Target: DUF2325 domain-containing protein, from Deferribacterales (possibly one domain of it): MTVSIVGGLDRLEKDYINAGKTLGVKTKVILKKQTHIADILENSDAIVLLTSNIAHGVASKARNISKQKNVPLFQVHNCSVKSVGGTIEKCLKLFDSGECMGDCINCSQFAKNA
Starting antibody Fv, heavy chain then light chain, each numbered sequentially: VH: QVQLQQSGDDLVKPGASVKLSCKASGYTFRSYPMDWIKQRPGQGLEWIGRIWPTDGDAYYNEIFKGKATLTVDISSSTAYIQLSSLSSEDSAVYFCARGMTPYMKKVYWGQGTSVTVSS VL: DIQMTQSPASLSASVGETVTITCRTSGDIDNYLAWYQQKQGKSPQLLVYNANNLGDGVPSRFSGSGSVTQYTLKISSLQPEDFGNYYCQHFYGGPGTFGGGTKVEIK

Folding the sequences together gives this model.
């Protein structure tokens, strides 16, 4: 399983990657706008969008790719390592069982209604 | 029925290299990492490293950097470990395993491949 | 890096006895720990995942407990098939090394 983390704090990048490693999830961290963002996000099994610390253009691109390619997207305000780790766990549960827990967007095939 | 079938045992000369295989079936190979574990006779388990089939990215235990190289062939659902510059310390059983994560209720192991480095 | 110490290195016990094996870590691993059993000449088998959950098909006489830096595997009412080697492994920051192992022998 591959999860893309979009946004967050530069100093926590390695900690985000380590949270994924703990859970057996390949993580890609996207802190800034890049020319290859679309390829990374399209090939992800899920996207974690950290809304408290992200450029608006990057956030919009992540949401558009999620919609166009039907990639599950979790929006998370808190960009702490614990919050990111908890969200990666939700991605893993969605991947393994189809159960969506929390603020999942474009997960209608697997998501629970609010 | 997840299965990991490892290649046959090898007898090799010191200084040579050997490449061991682990063929996976019964699951989506690219979706899960593969781990490799070493066990010398009468000794404990040593984690060697992990490879991600999706991009071929590998992460190693520091003591195996330069000794082990992990690769995958997605088309054949096969993981490989290459051991270089073999010495008597490399004589061991080598396992591949899938599911070495904190939430997996079962870890799937290959049967192990015995490598013997002889003079 | 998280250091892991497993004890005892060996123990002798009779069928029907209860034994415990301990793993201690140098830092908090958030219960990201597994226990394995390995019989001679065989591949290891998962017993406990996430510190206190039984793996699939594992008899209920096995149990895991502990938190933070100290974790215990308990084997209640030892059976003849329980003799062998036991290992812990942590997953904090990725797969860690295994504990040094505990050999459980028939007395």
């Amino acid at each position: 399983m591959t999860v893309s983390i979009v946004g967050g704090l530069d100093r926590l990048e390695k900690d985000y990657i380590n949270a994924g490693k703990t859970l057996g999830v390949k993580t890609k961290v996207i802190l800034k706008k890049q020319t290859h963002i679309a390829d990374i996000l399209e090939n992800s099994d899920a996207i974690v969008l950290l809304t408290s610390n992200i450029a608006h253009g990057v956030a919009s691109k992540a949401r558009n790719i999620s919609k166009q390619k039907n990639v599950p997207l979790f929006q998370v305000h808190n960009c702490s390592v614990k919050s990111v780790g908890g969200t990666i766990e939700k991605c893993l549960k969605l991947f393994d069982s189809g159960e969506c827990m929390g603020d999942c967007i474009n997960c209608s095939q697997f998501a629970k209604n609010a | 029925q997840v299965q990991l079938q490892q290649s046959g045992d090898d007898l090799v000369k010191p200084g040579a290299s050997v490449k061991l295989s682990c063929k996976a079936s019964g699951y989506t190979f690219r979706s899960y990492p593969m781990d490799w574990i070493k066990q010398r006779p009468g000794q404990g388990l040593e984690w060697i490293g992990r490879i991600w089939p999706t991009d071929g990215d590998a992460y190693y235990n520091e003591i195996f950097k330069g000794k082990a190289t992990l690769t995958v062939d997605i088309s054949s659902s096969t993981a490989y470990i290459q051991l270089s510059s073999l010495s008597s310390e490399d004589s061991a059983v080598y396992f591949c395993a899938r599911g070495m994560t904190p939430y997996m209720k079962k870890v799937y192991w290959g049967q192990g491949t015995s490598v013997t480095v002889s003079s | 890096d998280i250091q892991m110490t497993q004890s005892p290195a060996s123990l002798s016990a009779s069928v029907g006895e209860t034994v415990t094996i301990t793993c201690r870590t140098s830092g908090d691993i958030d219960n990201y720990l597994a226990w394995y059993q390995q019989k001679q000449g065989k591949s290891p088998q998962l017993l406990v995942y996430n510190a206190n959950n039984l793996g699939d098909g594992v008899p209920s006489r096995f149990s895991g407990s502990g938190s933070v830096t100290q974790y215990t595997l308990k084997i209640s009412s030892l059976q003849p098939e329980d003799f062998g080697n036991y290992y812990c492994q942590h997953f904090y920051g990725g797969p860690g090394t295994f504990g040094g192992g505990t050999k459980v022998e028939i007395k």
Every structure and every change in binding described here was computed by a model that scores predicted interfaces; none was measured.

The first step joined heavy Y32E, in CDR-H1, to light Y92P, in CDR-L3. Predicted binding was reduced by a large margin, and the template was kept. Heavy Y32 had packed against target F95, while light Y92 had only grazed target T22. The model could not place the double mutant with confidence, so its new contacts can't be read. A likely contributor is that E32 put a negative charge where an aromatic ring had met the hydrophobic F95, but the two mutations were not separated.

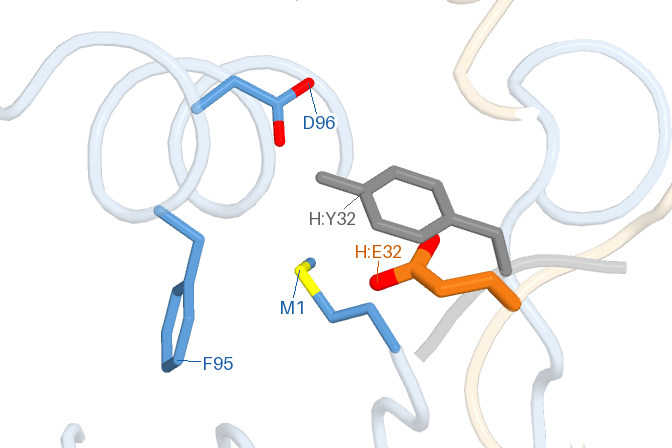
Heavy Y32E, with the old side chain in gray, the new one in orange and target residues M1, F95 and D96 in blue. The close-ups each come from a single predicted structure, whose polar contacts are dashed; a bond that most other predictions lack is treated as absent in the text.

Next came heavy D57Y, in CDR-H2, with light G93D, in CDR-L3. Again the pair was predicted to diminish binding severely, and the template stood. Heavy D57 had formed a salt bridge with target K26, and the backbone of light G93 had hydrogen-bonded to target T22. No reliable pose came back for the mutant. Tyrosine carries no charge to offer a lysine, which probably hurt at position 57; what G93D added to the damage is unknown.

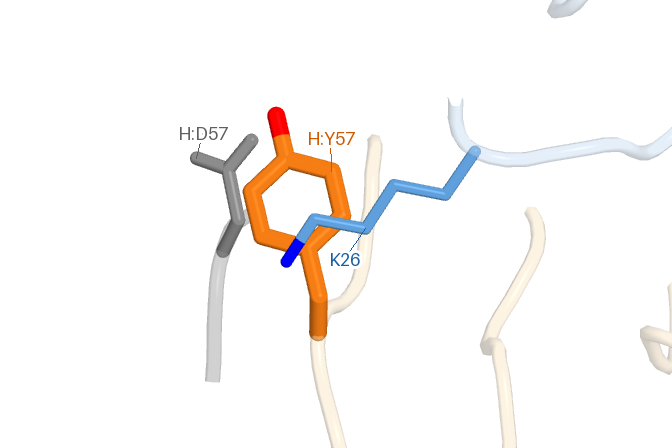
Heavy D57Y beside target K26.

The following step changed two heavy-chain positions, Y59W in CDR-H2 and T101I in CDR-H3. Predicted binding fell far below that of the template, which was carried on unchanged. Y59 had made only slight contact with target K21, whereas T101 had packed on target L23 and G24. Isoleucine is more hydrophobic than threonine and might have been expected to suit L23. With no trustworthy placement of the mutant, the contacts do not explain the loss.

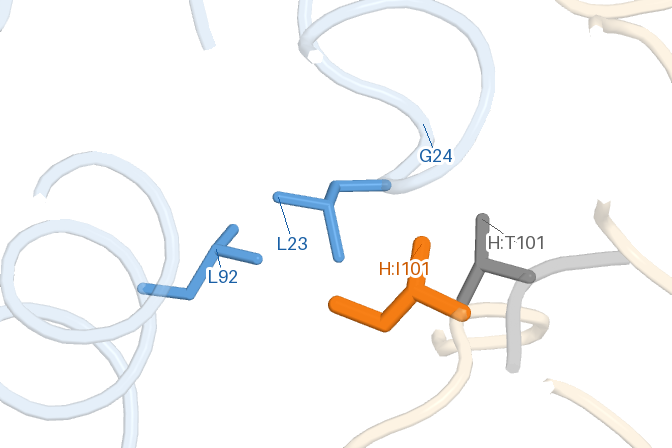
Heavy T101I, with target residues L23, G24 and L92.

Heavy D57N was then tried together with light F91G, in CDR-L3. The result was another large predicted reduction, so neither mutation was kept. Asparagine is close to aspartate in size but neutral, so it could not preserve the salt bridge to target K26. Light F91 had used its backbone to hydrogen-bond to target T22, and glycine removed its whole aromatic side chain. The pose was too uncertain to show which change mattered more, though the lost charge at 57 is a reasonable suspect.

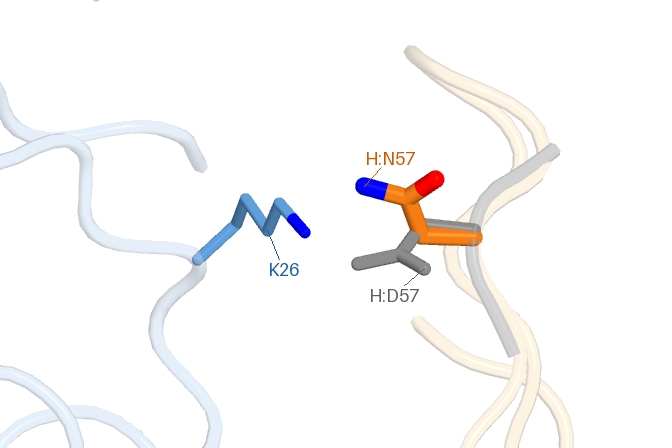
Heavy D57N laid onto the earlier design's pose, near target K26.

A light-chain pair followed: Y32W in CDR-L1 and F91S in CDR-L3. Predicted binding was greatly reduced and the template did not change. Light Y32 had packed on target T22 and L23, on the helix that runs up to the target's G24. Tryptophan is aromatic too, but bulkier, and may have been hard to fit there; F91S meanwhile swapped a large ring for a small polar group. The mutant's placement was not dependable enough to divide the blame.

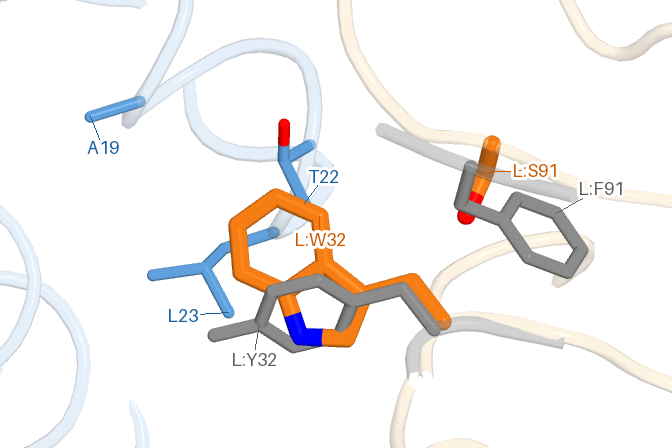
Light Y32W and F91S laid onto the earlier design's pose, with target residues A19, T22 and L23.

Heavy M100W, in CDR-H3, was combined with light F91Y. This step improved predicted binding, and both mutations entered the template. M100 had held no lasting contact with the target, while W100 lightly touched target L23 and G24. Light Y91 kept a light touch on T22 in place of the former backbone hydrogen bond, and light Y32 no longer packed on L23. A plausible reason for the net gain is the broad, largely hydrophobic surface that tryptophan brought towards L23, although the step did not test it alone.

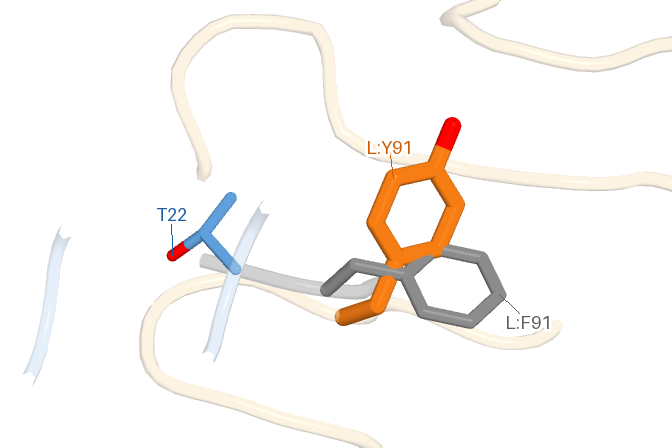
Light F91Y next to target T22.

Three mutations came together in the next step: heavy P33A in CDR-H1, heavy P102A in CDR-H3, and light Y91F, which restored the starting residue. Predicted binding was reduced, though less drastically than in the earlier failures, and the template was retained. A33 lost a faint contact with target G24. P102 had packed on target L23, and A102 managed only light contact with L23 and L92. Light F91 still brushed T22, and light Y32 regained its packing on L23. Alanine's smaller hydrophobic surface at 102 may have contributed, but the trio leaves this unsettled.

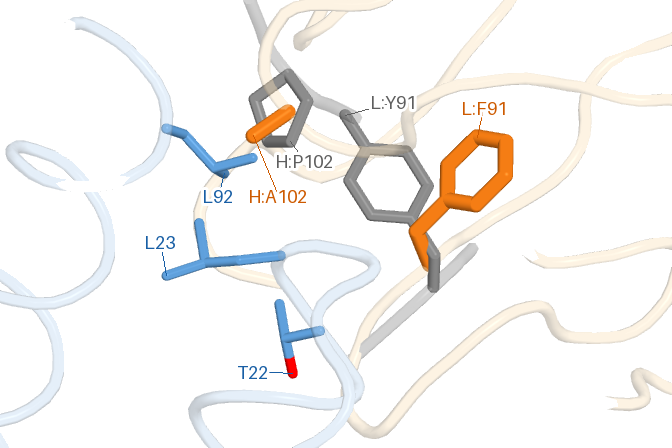
Heavy P102A and light Y91F, with target residues T22, L23 and L92.

Heavy Y32W in CDR-H1 was paired with heavy D55E in CDR-H2. The combination was predicted to weaken binding heavily, and it was set aside. Here the mutant's contacts could be read. W32 packed on target L92 instead of F95, and E55 kept the salt bridge to K26 while adding one to K28. On paper the charge pairing had been preserved, even extended, so the listed contacts do not account for the size of the loss.

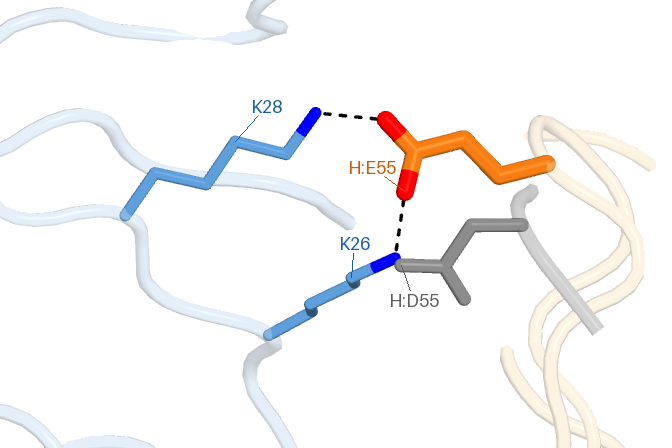
Heavy D55E, with target residues K26 and K28.

The same CDR-H2 position changed again in heavy D55Q, alongside heavy T101Q in CDR-H3. Predicted binding dropped sharply, and the template remained as it was. Q55 gave up the salt bridge with target K26 and hydrogen-bonded to target T2 instead. T101 had packed on target L23 and L92, but Q101 made no lasting contact. The likely trouble is polarity in the wrong places: a neutral side chain facing a lysine, and a more polar one facing two leucines.

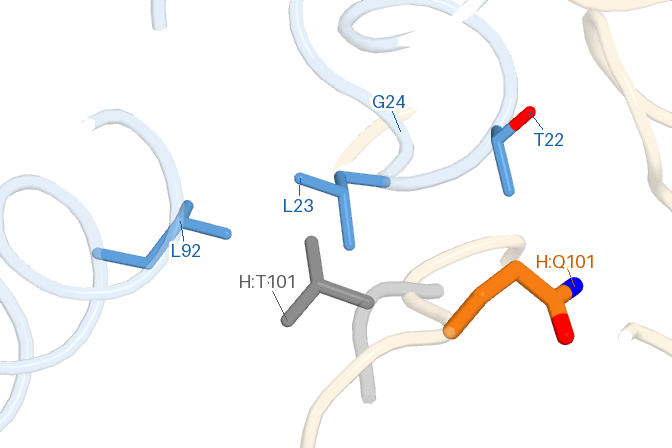
Heavy T101Q, with target residues T22, L23, G24 and L92.

Three light-chain mutations made up the next step: Y32W in CDR-L1, with Y91R and G93N in CDR-L3. Predicted binding was again far worse than the template's, and nothing was carried forward. Before the change, Y32 packed on target T22, Y91 touched it lightly, and the backbone of G93 hydrogen-bonded to it. All three mutations therefore crowded around one target residue. The added bulk may have disturbed that close fit, but the model gave no firm pose from which to tell.

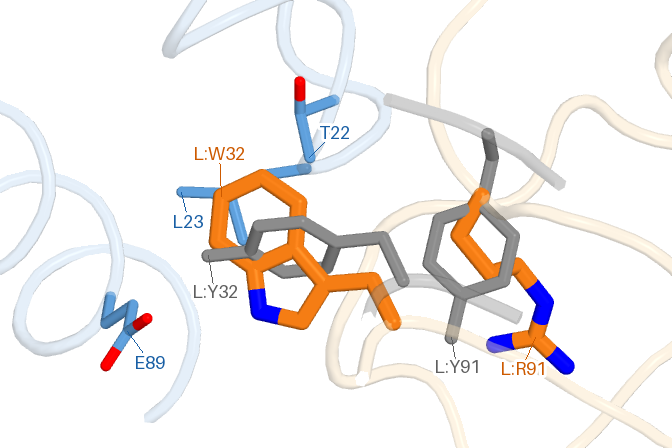
Light Y32W and Y91R laid onto the earlier design's pose, with target residues T22, L23 and E89.

Heavy T54S, in CDR-H2, was tested with heavy P102G, in CDR-H3. Together they were predicted to boost binding, and both joined the template. S54 kept the same slight contact with target T2 that T54 had made. At 102, packing on target L23 gave way to a hydrogen bond between the two backbones. Proline has no backbone N–H to donate and glycine does, and glycine is also more flexible, so the new residue probably let the loop meet L23 in a different way.

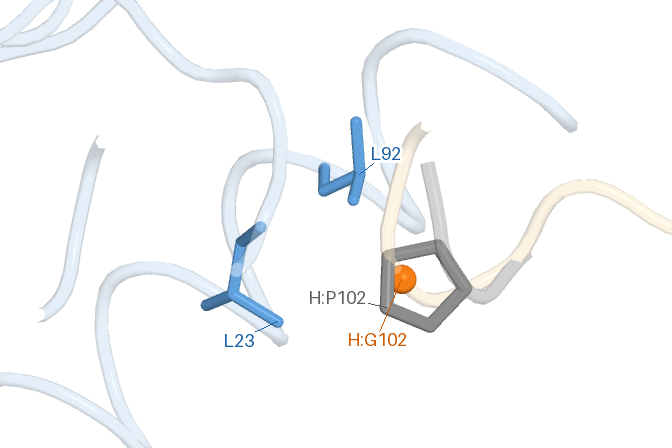
Heavy P102G, with target residues L23 and L92.

Heavy P33G in CDR-H1, Y59F in CDR-H2 and T101L in CDR-H3 were introduced together. Predicted binding improved, and all three were adopted. G33 lost P33's slight contact with target G24, but F59 now packed on K21, and L101 packed on M1, L92 and F95, where T101 had reached only L92. Elsewhere, heavy R30 gained a salt bridge with target D45, and W100 packed on L23 and hydrogen-bonded to the backbone of T22. In exchange, heavy Y32 lost its contacts with F95 and D96, and heavy Y103 its packing on L92. Leucine's hydrophobic side chain suits the surface around M1, L92 and F95, which may explain part of the gain.

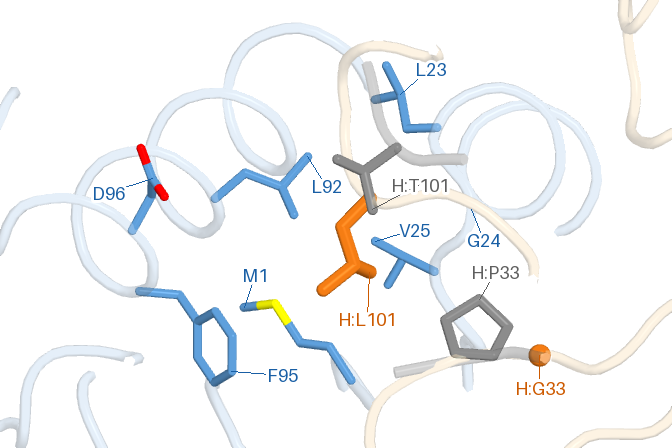
Heavy T101L and P33G, with target residues M1, L23, G24, V25, L92, F95 and D96.

Heavy G102V was then joined to light G93Y and G94R, both in CDR-L3. This trio greatly reduced predicted binding, and the template was left alone. Heavy G102 had held the backbone hydrogen bond with target L23, light G93 the one to T22, and light G94 had lightly touched N18, K21 and T22. Each glycine received a larger side chain, and G94R also brought a positive charge close to lysine K21. Crowding is the simplest suspicion, but no confident structure supported it.

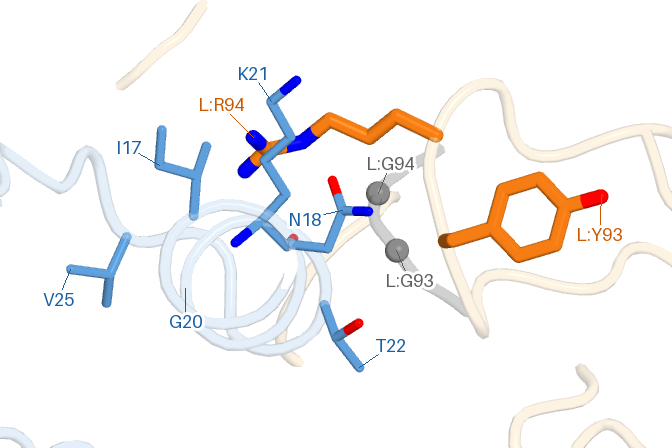
Light G94R and G93Y laid onto the earlier design's pose, with target residues I17, N18, G20, K21, T22 and V25.

Another three-part step took in heavy S31R in CDR-H1, heavy F59V in CDR-H2 and light G93H in CDR-L3. Predicted binding was much reduced, so the template held. R31 kept its backbone hydrogen bond with target M1 and also packed on M1 and F95. H93 likewise kept its backbone bond to T22 and added packing on N18. But V59 lost the contact with K21, and heavy W100 lost its packing on L23 and G24 and its hydrogen bond to the T22 backbone. Those losses probably outweighed the local gains.

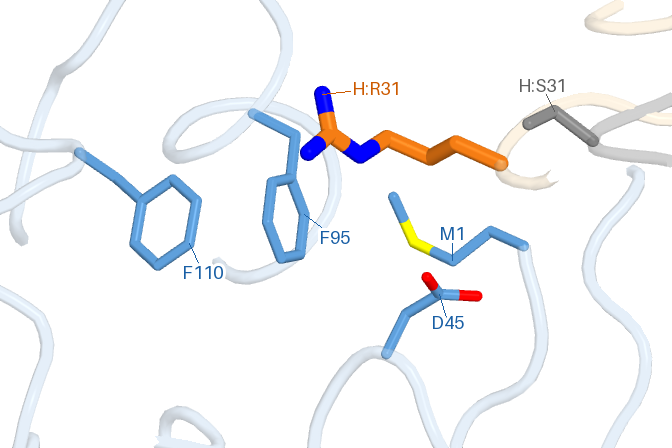
Heavy S31R, with target residues M1, D45, F95 and F110.

Light Y32W returned, this time with light G93S. The pair was predicted to diminish binding by a wide margin, and the template survived intact. Y32 had packed on target T22, and the backbone of G93 had hydrogen-bonded to the same residue. Serine is a small addition, yet even this pairing left the model without a confident pose. The larger ring at 32 may again have fitted poorly, but G93S cannot be cleared.

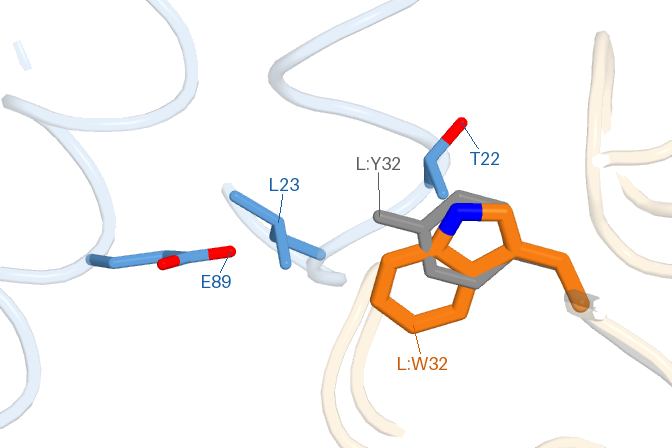
Light Y32W laid onto the earlier design's pose, with target residues T22, L23 and E89.

Heavy S31G, F59Y and W100Q were made together, one in each heavy-chain CDR. Predicted binding was far lower, and the template was not replaced. G31 preserved the backbone bond with target M1, and Y59 still packed on K21. Q100 kept only its packing on G24, losing L23 and the hydrogen bond to the T22 backbone. L101 also came away from M1 and L92, and G102 lost its backbone bond with L23, while heavy Y32 and Y103 picked up packing on F95, L92 and K93. Glutamine has no aromatic surface to set against L23, which makes W100Q the likeliest source of the loss.

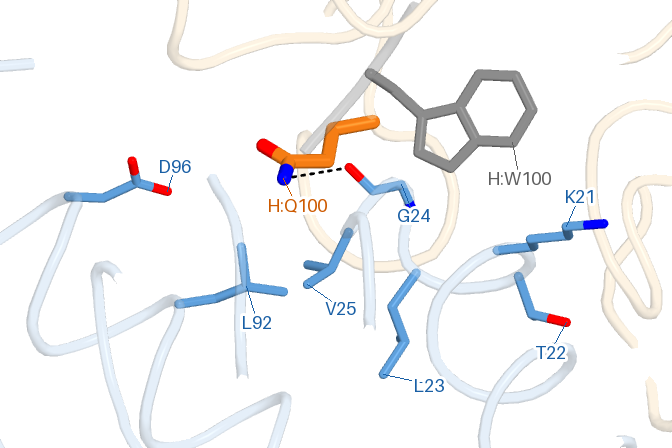
Heavy W100Q, with target residues K21, T22, L23, G24, V25, L92 and D96.

The best design overall was therefore the template set by the step with P33G, Y59F and T101L. It carries heavy P33G, T54S, Y59F, M100W, T101L and P102G with light F91Y, and its predicted binding is far better than the starting antibody's: VH: QVQLQQSGDDLVKPGASVKLSCKASGYTFRSYGMDWIKQRPGQGLEWIGRIWPSDGDAFYNEIFKGKATLTVDISSSTAYIQLSSLSSEDSAVYFCARGWLGYMKKVYWGQGTSVTVSS VL: DIQMTQSPASLSASVGETVTITCRTSGDIDNYLAWYQQKQGKSPQLLVYNANNLGDGVPSRFSGSGSVTQYTLKISSLQPEDFGNYYCQHYYGGPGTFGGGTKVEIK

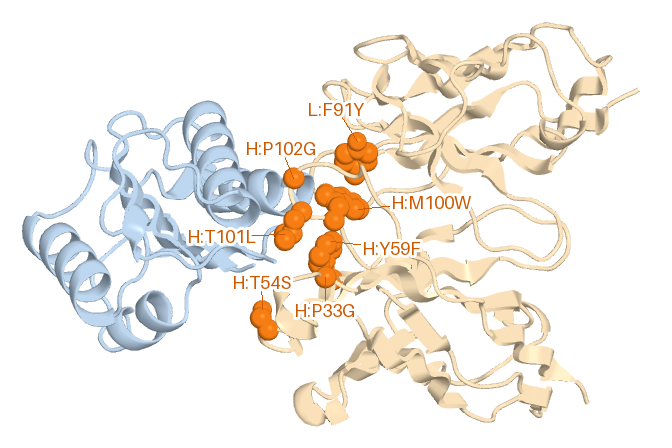
The whole final complex, with the target in pale blue, the binder in pale orange and the side chains that differ from the start as orange spheres.

The predictions favor a binder that matches two kinds of surface on this target. Around M1, L23, L92 and F95 it wants hydrophobic side chains from CDR-H3: leucine at heavy 101 and tryptophan at heavy 100, which also reaches the T22 backbone. Glutamine fared badly at both positions, and isoleucine did at 101, always with other mutations present. Heavy 102 favored glycine; alanine and valine came with losses.

Around K26 it wants negative charge. Aspartate at heavy 55 and 57 supplies it, and every replacement tried there accompanied a large loss. Even glutamate at 55, which kept the charge, did so, though heavy Y32W was present too. At heavy 59, an aromatic ring that packs on K21 looks useful: phenylalanine and tyrosine both made that contact and valine did not, while tryptophan came in a failed pair.

Near T22, the light chain seems to want little change. Tyrosine at 32 and glycine at 93 are the safer choices, since every step that altered either one failed badly, though never with that mutation alone. At light 91, tyrosine sits in the best design, while glycine, serine and arginine appeared only in failures. What to avoid, then, is neutral side chains facing K26, polar ones facing the leucines, and added bulk beside T22.